# Mutating an antibody Fv against a gammaproteobacterial aminopeptidase

Target, an aminopeptidase from Gammaproteobacteria: MGVSQPAKFGEDWSDERVRGYLDRQPPAGDNADFHVLYTAYKHMRADDFARFLGYFLEAGRDIEARNADGQRLRDVIASHPQSAAFVQLLDDTAA

Starting Fv, with heavy (H:) and light (L:) chains each numbered sequentially: VH: QVQLVQSGAEVKKPGASVKVSCKASGYTFTNYYIHWVRQAPGQRLEWMGDIYPGIGETGYNQKFKGRVTITRDTSASTAYMELSSLRSEDTAVYYCARALVLDFDSWGQGTLVTVSS VL: DIVMTQSPLSLPVTPGEPASISCRSRQSGPEIILRLALAWYLQKPGQSPQLLIYKASNRASGVPDRFSGSGSGTDFTLKISRVEAEDVGVYYCFQGLPGSTTFGGGTKLEIK

Backbone model:
């Protein structure tokens, strides 16, 4: 299992590091798929996130997973600054 | 209308550095990646690196062995690519291109950099 | 390391006839993202490249419907149903995933 870190300046993420985000454990009571999506969103560039989403879906995970407030990741990040690329990826892969 | 306007042609000697600018307009600069792609005469397109201007994160093609540095000035909606320790094989047209995610949907006009003694 | 293999390298075509260009990716990854990341660019003589096809099969804005893209996994094809003089140039495939951010070698389409 890889250690959670921000992407280092000037380096592409390895496939192993990207896949490792699938194993992130939620706080008690949180939806695991939502937690993994949100954790990936916070730490990845959009192109790394695209590859992550591919593995996420390949593992049968739920891109529409909701947090305790009933929001999907797409709903949570829609108002975030610089989120447009991630929103587009979520839309493209949910179709 | 989306536009990417690059700085003018440069002539450099081996060992020097060059810094090419790419001024963006017609869209929210911080929401789109800026990529740098070069093309030596008669050769294929070659990806050099990118930047996500909102947070300044970059990615680089390791072929350049740390010779490339990509930066931006968000107040000027401008990205920059600097290539150091120039060699004759760095003679190429250098392009900037915009991508929301994966696809380069707008390209600059290109900047010819000639490296000759 | 060569990640994208493109064929043919040179493609002389009689106007009005079809053309087909192949692209093979050596990338591994989930099928949906390999397809979403696959794009075709056209560089007309003396011009910057322009996006032609994205997500393997979607035409970019303003691209005529005689252009079509297809494929999945590692094998992708660009087809032109009836070549016109304005189609001359070099066609590049590209798959923009980390670790494979490179262009194909190009296919020079010429009118014969």
């Amino acid at each position: 299992m890889g250690v959670s870190q921000p992407a280092k300046f000037g380096e592409d993420w390895s496939d192993e590091r990207v896949r490792g985000y699938l194993d992130r454990q939620p706080p008690a009571g949180d939806n695991a798929d939502f937690h993994v999506l949100y954790t990936a969103y916070k730490h990845m560039r959009a192109d790394d996130f695209a590859r992550f989403l591919g593995y996420f879906l390949e593992a049968g995970r739920d891109i529409e997973a909701r947090n305790a407030d009933g929001q999907r990741l797409r709903d949570v990040i829609a108002s975030h600054p610089q989120s447009a690329a991630f929103v587009q990826l979520l839309d493209d892969t949910a179709a | 209308q989306v536009q990417l306007v690059q700085s003018g042609a440069e002539v450099k000697k081996p060992g020097a550095s060059v810094k090419v600018s790419c001024k963006a307009s017609g869209y929210t600069f911080t929401n789109y990646y800026i990529h740098w792609v070069r093309q030596a005469p008669g050769q294929r397109l070659e990806w050099m690196g990118d930047i996500y201007p909102g947070i300044g994160e970059t990615g680089y093609n390791q072929k350049f062995k740390g010779r490339v540095t990509i930066t931006r000035d968000t107040s000027a909606s401008t990205a920059y690519m600097e290539l150091s320790s120039l060699r004759s094989e760095d003679t190429a047209v250098y392009y900037c291109a915009r991508a929301l995610v994966l696809d380069f949907d707008s390209w600059g006009q290109g900047t010819l950099v000639t490296v000759s003694s | 390391d060569i990640v994208m293999t493109q064929s043919p390298l040179s493609l002389p075509v009689t106007p009005g006839e079809p053309a087909s260009i192949s692209c093979r990716s050596r990338q591994s990854g989930p099928e949906i993202i390999l397809r979403l990341a696959l794009a075709w660019y056209l560089q007309k003589p003396g011009q910057s490249p322009q996006l032609l096809i994205y997500k393997a099969s979607n035409r970019a804005s303003g691209v005529p419907d005689r252009f079509s893209g297809s494929g999945s996994g590692t094998d992708f094809t660009l087809k032109i149903s009836r070549v016109e003089a304005e189609d001359v140039g070099v066609y590049y495939c590209f798959q923009g995933l980390p670790g494979s951010t490179t262009f194909g070698g190009g296919t020079k389409l010429e009118i014969k």

All structures and outcomes described here are a model's predictions, plausible but untested by experiment.

## The light-chain loops

The first variant carries L:Lys55His in CDR-L2, where the lysine lies against target Asp92 and forms a salt bridge with it. Predicted affinity falls sharply relative to the starting design, which remains the running best. The model cannot place this variant reliably, so its contacts are unknown. Histidine is shorter than lysine and mostly uncharged at neutral pH, so it probably cannot sustain the salt bridge.

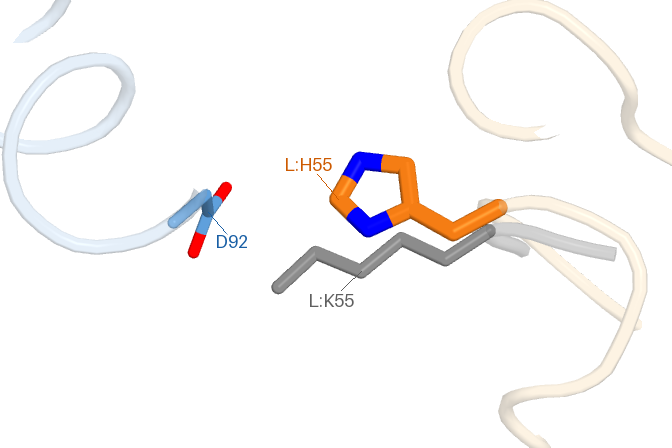
L:Lys55His is laid onto the earlier design's pose beside target Asp92, with the old side chain in gray, the new one in orange and the target in blue. The close-ups each come from a single predicted structure, whose polar contacts are dashed; a bond that most other predictions lack is treated as absent in the text.

L:Pro98Arg replaces a CDR-L3 proline that rests against target Asp12 and Asp47. The outcome is a predicted gain in binding, and the mutation is carried forward. The binder shifts on the target, and the arginine only grazes the two aspartates. A positive charge plausibly suits this acidic patch, although such faint contacts do not establish the cause.

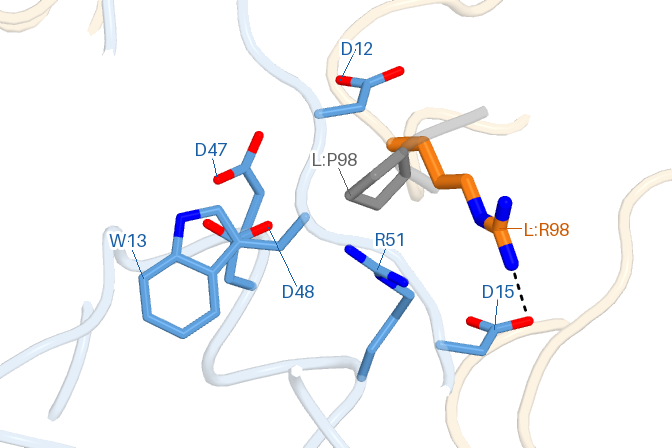
L:Pro98Arg is shown with nearby target residues, including Asp12, Asp15, Asp47 and Asp48.

In the same loop, L:Thr101Ile changes a residue with no stable contact to the target. The binder with this mutation is predicted to underperform the running best. Isoleucine makes no lasting contact either, but L:Pro30 loses touch with target Arg51, and the backbone of L:Glu31 loses its hydrogen bond to target Glu58. The effect may be indirect, through the positioning of CDR-L1.

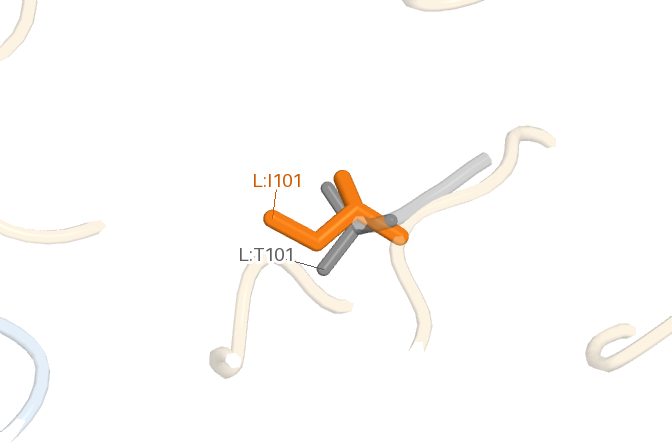
L:Thr101Ile is shown with no target residue close enough to draw.

L:Glu31Tyr alters the CDR-L1 residue whose backbone bonds to target Glu58. In the model, this variant engages the target less strongly than the running best does. The hydrogen bond disappears, and the tyrosine finds no steady partner. Since any residue could in principle offer that backbone, exchanging a charged side chain for a bulky ring may change how the loop sits.

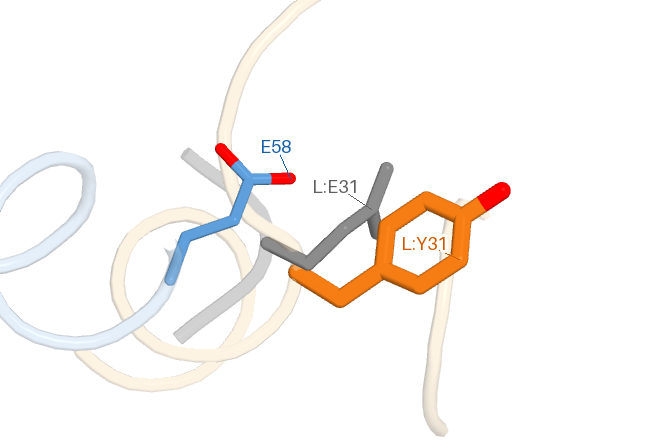
L:Glu31Tyr is shown beside target Glu58.

## The heavy-chain loops

H:Tyr33His changes a CDR-H1 tyrosine that leans on target Ala46 and hydrogen-bonds to its backbone. With histidine in place, the binder is expected to bind about as before, and the running best keeps tyrosine. The smaller ring only brushes target Arg45 and Ala46, which suggests that the tyrosine's hydrogen bond is dispensable.

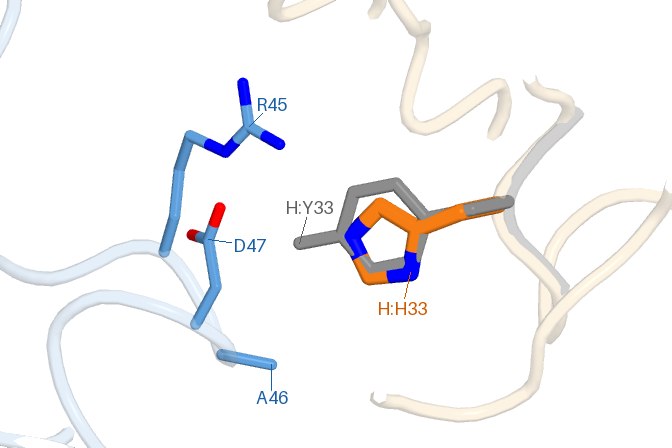
H:Tyr33His is shown with target Arg45, Ala46 and Asp47.

In CDR-H2, H:Tyr52Leu replaces a tyrosine that hydrogen-bonds to the backbone of target Gln82. The variant's computed affinity seems about the same as that of the running best, and it is not adopted. Leucine has no persistent contact, while H:Asp50 no longer sits near the like-charged target Asp47. The lost bond may be worth little, or reduced repulsion may offset it.

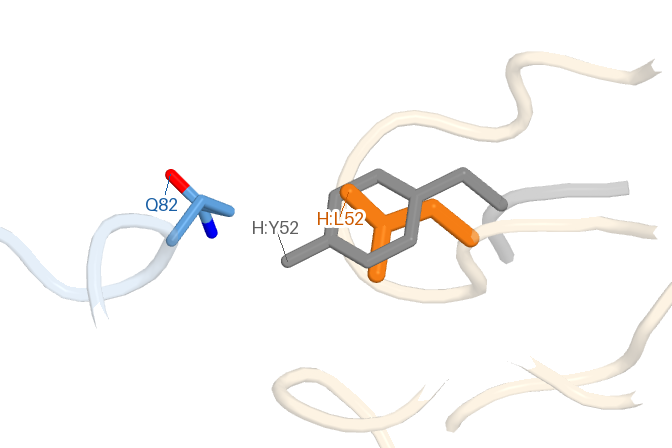
H:Tyr52Leu is shown beside target Gln82.

H:Tyr52Ile exchanges the same tyrosine, with its bond to target Gln82, for a β-branched side chain. Predicted affinity roughly matches the running best, so tyrosine again stays. Isoleucine settles against target Arg45, and the bond from L:Glu31 to target Glu58 is lost. Position H:52 apparently needs no aromatic ring, and losing the Glu58 bond may not by itself explain the earlier light-chain results.

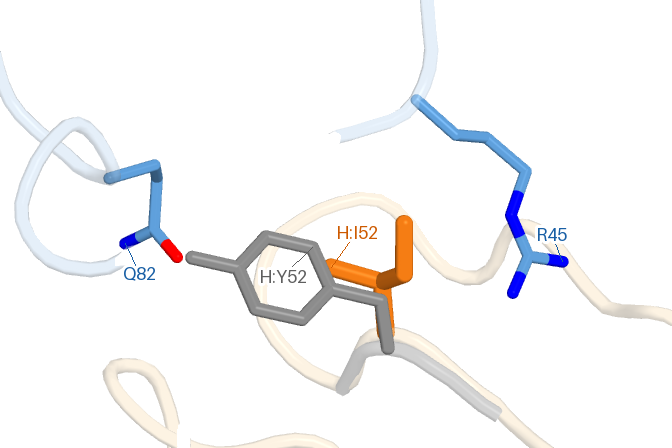
H:Tyr52Ile is shown with target Arg45 and Gln82.

H:Asp103His removes a negative charge from a CDR-H3 position that has no regular contact with the target. The outcome is a large predicted gain in binding, and this variant, which also carries L:Pro98Arg, becomes the running best. Histidine makes no steady contact of its own. Elsewhere, H:Ile55 and H:Glu57 now meet target Lys8, and framework residue H:Thr71 meets target Ser4, while H:Val101 leaves target Ala85. The mutation may act through loop shape or overall charge, helping the heavy chain engage the target's N-terminal segment, but the contacts do not reveal how.

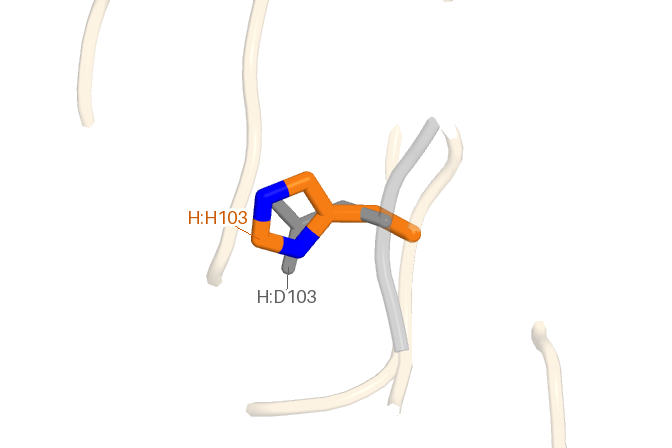
H:Asp103His is shown with no target residue within drawing range.

## Contacts with the target's helices

H:Leu100Val shortens a CDR-H3 leucine that nestles against target Ala84, Ala85 and Gln88. The resulting binder is predicted to underperform the running best by a wide margin. Valine holds none of these contacts, and the pose moves: H:Leu102 reaches target Asp47 and Ala50, while CDR-H2 loses contacts with target Lys8 and Gly10. Small alanines leave room for a nonpolar side chain to lie close to a helix, and leucine's extra length is probably needed to reach that surface.

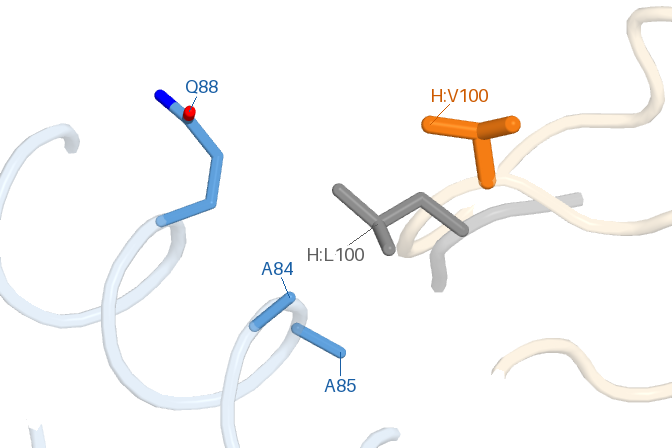
H:Leu100Val is shown with target Ala84, Ala85 and Gln88.

L:Pro30Lys replaces a CDR-L1 proline seated on target Arg51, Gly54 and Tyr55. The modelled variant engages the target far less strongly than the running best does. Lysine forms a salt bridge with target Asp15 but also approaches the positive Arg51. Meanwhile, L:Ile32 moves from target Thr93 to Leu57 and Glu58, and H:Ile55 leaves target Lys8. A compact ring likely fits the shallow surface at Gly54, and the new salt bridge does not appear to repay the lost fit and added repulsion.

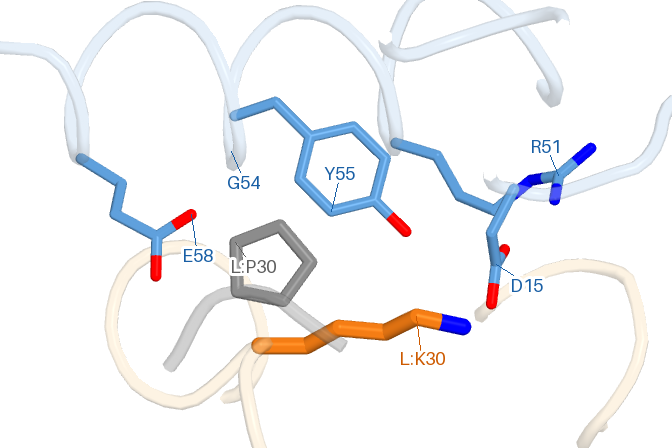
L:Pro30Lys is shown with target Asp15, Arg51, Gly54, Tyr55 and Glu58.

H:Tyr33Pro changes the tyrosine that now touches target Arg45 and Ala46 and still bonds to the Ala46 backbone. With proline in place, the binder is expected to bind more loosely than the running best. Proline has no steady contact, and CDR-H2 loses contacts with target Gln82 and Lys8, although H:Leu102 gains target Asp47 and Ala50. Because histidine is tolerated here in an earlier background, the likely cause is proline's backbone constraint or the absence of an aromatic ring.

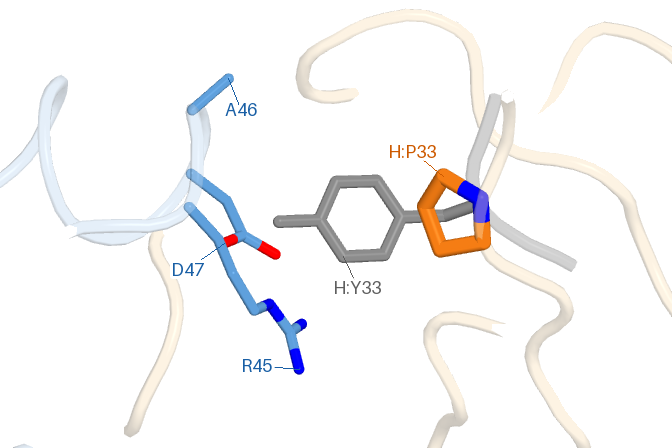
H:Tyr33Pro is shown with target Arg45, Ala46 and Asp47.

## Contacts near the target's two ends

H:Thr58Asn alters a CDR-H2 residue whose backbone pairs with those of target Lys8 and Gly10, and whose hydroxyl also bonds to the Lys8 backbone. The variant's predicted affinity appears level with that of the running best, which is retained. Asparagine preserves the backbone pairing, but the side-chain bond goes, as does the contact of H:Ile55 with Lys8. The main chain probably does most of the work here.

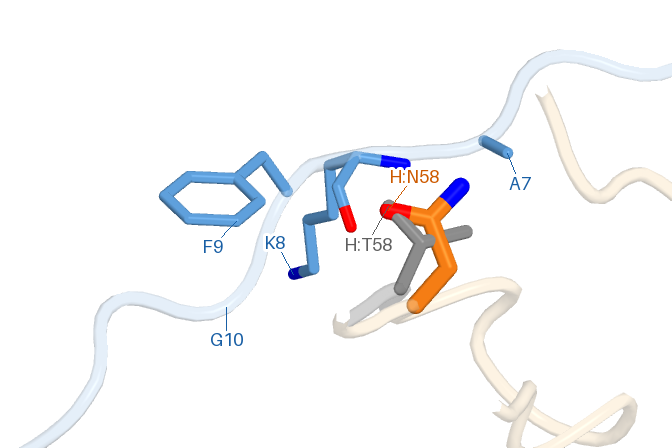
H:Thr58Asn is shown with target Ala7, Lys8, Phe9 and Gly10.

L:Ile32Leu swaps a CDR-L1 side chain touching target Thr93 for its isomer. Computed affinity is about equal to the running best, and isoleucine stays. Leucine touches the same threonine, so either shape seems to serve. Elsewhere, H:Leu102 picks up target Leu89, while H:Ile55 and H:Thr71 no longer lie against target Lys8 and Ser4, respectively.

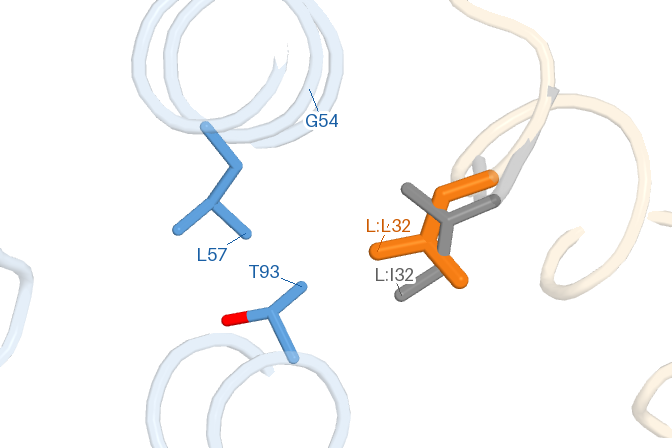
L:Ile32Leu is shown with target Gly54, Leu57 and Thr93.

H:Ile55Val trims the CDR-H2 side chain that rests on target Lys8. The predicted outcome is no real change in binding, and the mutation is not kept. Valine only skims target Lys8 and Gln82. H:Leu102 again gains target Leu89, and H:Thr71 loses its packing with target Ser4. Close contact between H:Ile55 and Lys8 therefore seems to contribute little by itself.

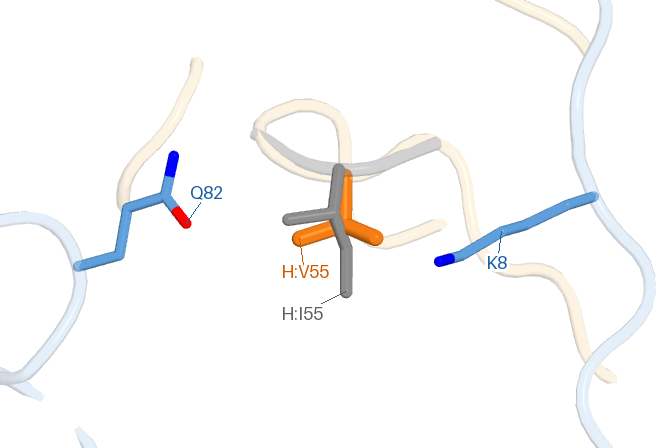
H:Ile55Val is shown with target Lys8 and Gln82.

L:Arg98Thr replaces the arginine introduced earlier. In the running best, it forms a salt bridge with target Asp12, bonds to the backbone of target Gly10, and lies against target Asp47 and the like-charged Arg45. The binder with threonine is predicted to underperform the running best. Threonine scarcely reaches Asp12, and CDR-H2 loses contacts with target Lys8, although the L:Gly99 backbone now bonds to Asp12 and H:Asn31 meets target Ala84. Arginine's advantage over both proline and threonine suggests that this site rewards length and positive charge.

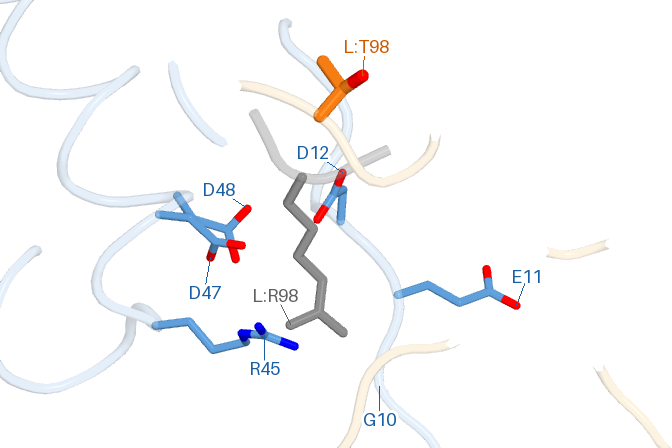
L:Arg98Thr is shown with nearby target residues, including Gly10, Asp12, Arg45 and Asp47.

H:Asn31Ser shortens a CDR-H1 residue in glancing contact with target Gln82. In the model, this variant engages the target about as strongly as the running best does, and it is not adopted. Serine is just as peripheral, which probably explains the tolerance. H:Tyr52 moves its hydrogen bond from the backbone of Gln82 to the side chain, H:Tyr80 replaces H:Thr71 against target Ser4, and H:Glu57 leaves target Lys8.

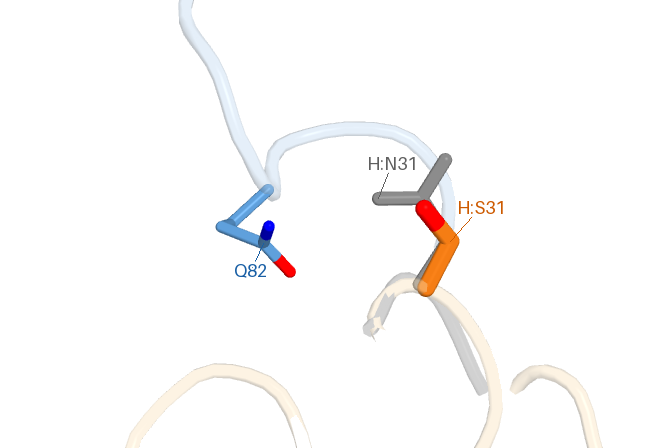
H:Asn31Ser is shown beside target Gln82.

## The interface as a whole

The best design overall carries L:Pro98Arg and H:Asp103His. It is predicted to bind far better than the starting Fv, with moderate confidence in the modelled interface.

Its sequence is: VH: QVQLVQSGAEVKKPGASVKVSCKASGYTFTNYYIHWVRQAPGQRLEWMGDIYPGIGETGYNQKFKGRVTITRDTSASTAYMELSSLRSEDTAVYYCARALVLHFDSWGQGTLVTVSS VL: DIVMTQSPLSLPVTPGEPASISCRSRQSGPEIILRLALAWYLQKPGQSPQLLIYKASNRASGVPDRFSGSGSGTDFTLKISRVEAEDVGVYYCFQGLRGSTTFGGGTKLEIK

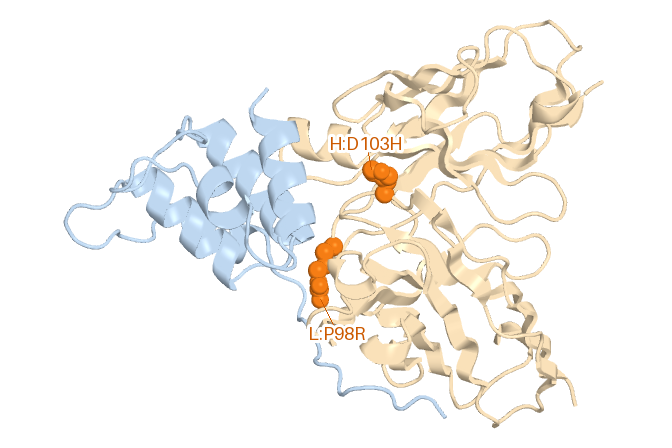
The final complex is shown with the target in pale blue, the binder in pale orange, and the side chains from L:Pro98Arg and H:Asp103His as orange spheres.

The predictions favor a binder that meets this target's aspartates with long, positive side chains: lysine at L:55 for target Asp92, and arginine at L:98 for target Asp12 and Asp47. They also favor well-fitted nonpolar residues on the helices, with leucine at H:100 against target Ala84, Ala85 and Gln88, and proline at L:30 against target Arg51, Gly54 and Tyr55. Histidine is strongly preferred to aspartate at H:103, apparently indirectly. In that design, CDR-H2 and framework residues H:Thr71 to H:Thr74 hold the target's N-terminal segment, in good part through hydrogen bonds to its backbone.

There is room for conservative changes at H:31, H:55, H:58 and L:32, for leucine or isoleucine at H:52, and for histidine at H:33. The predictions weigh most heavily against histidine at L:55, a shorter side chain at H:100, and lysine at L:30 beside target Arg51. They also disfavor proline at H:33, tyrosine at L:31, threonine at L:98 and isoleucine at L:101, a position that seems to matter even without steady contact with the target.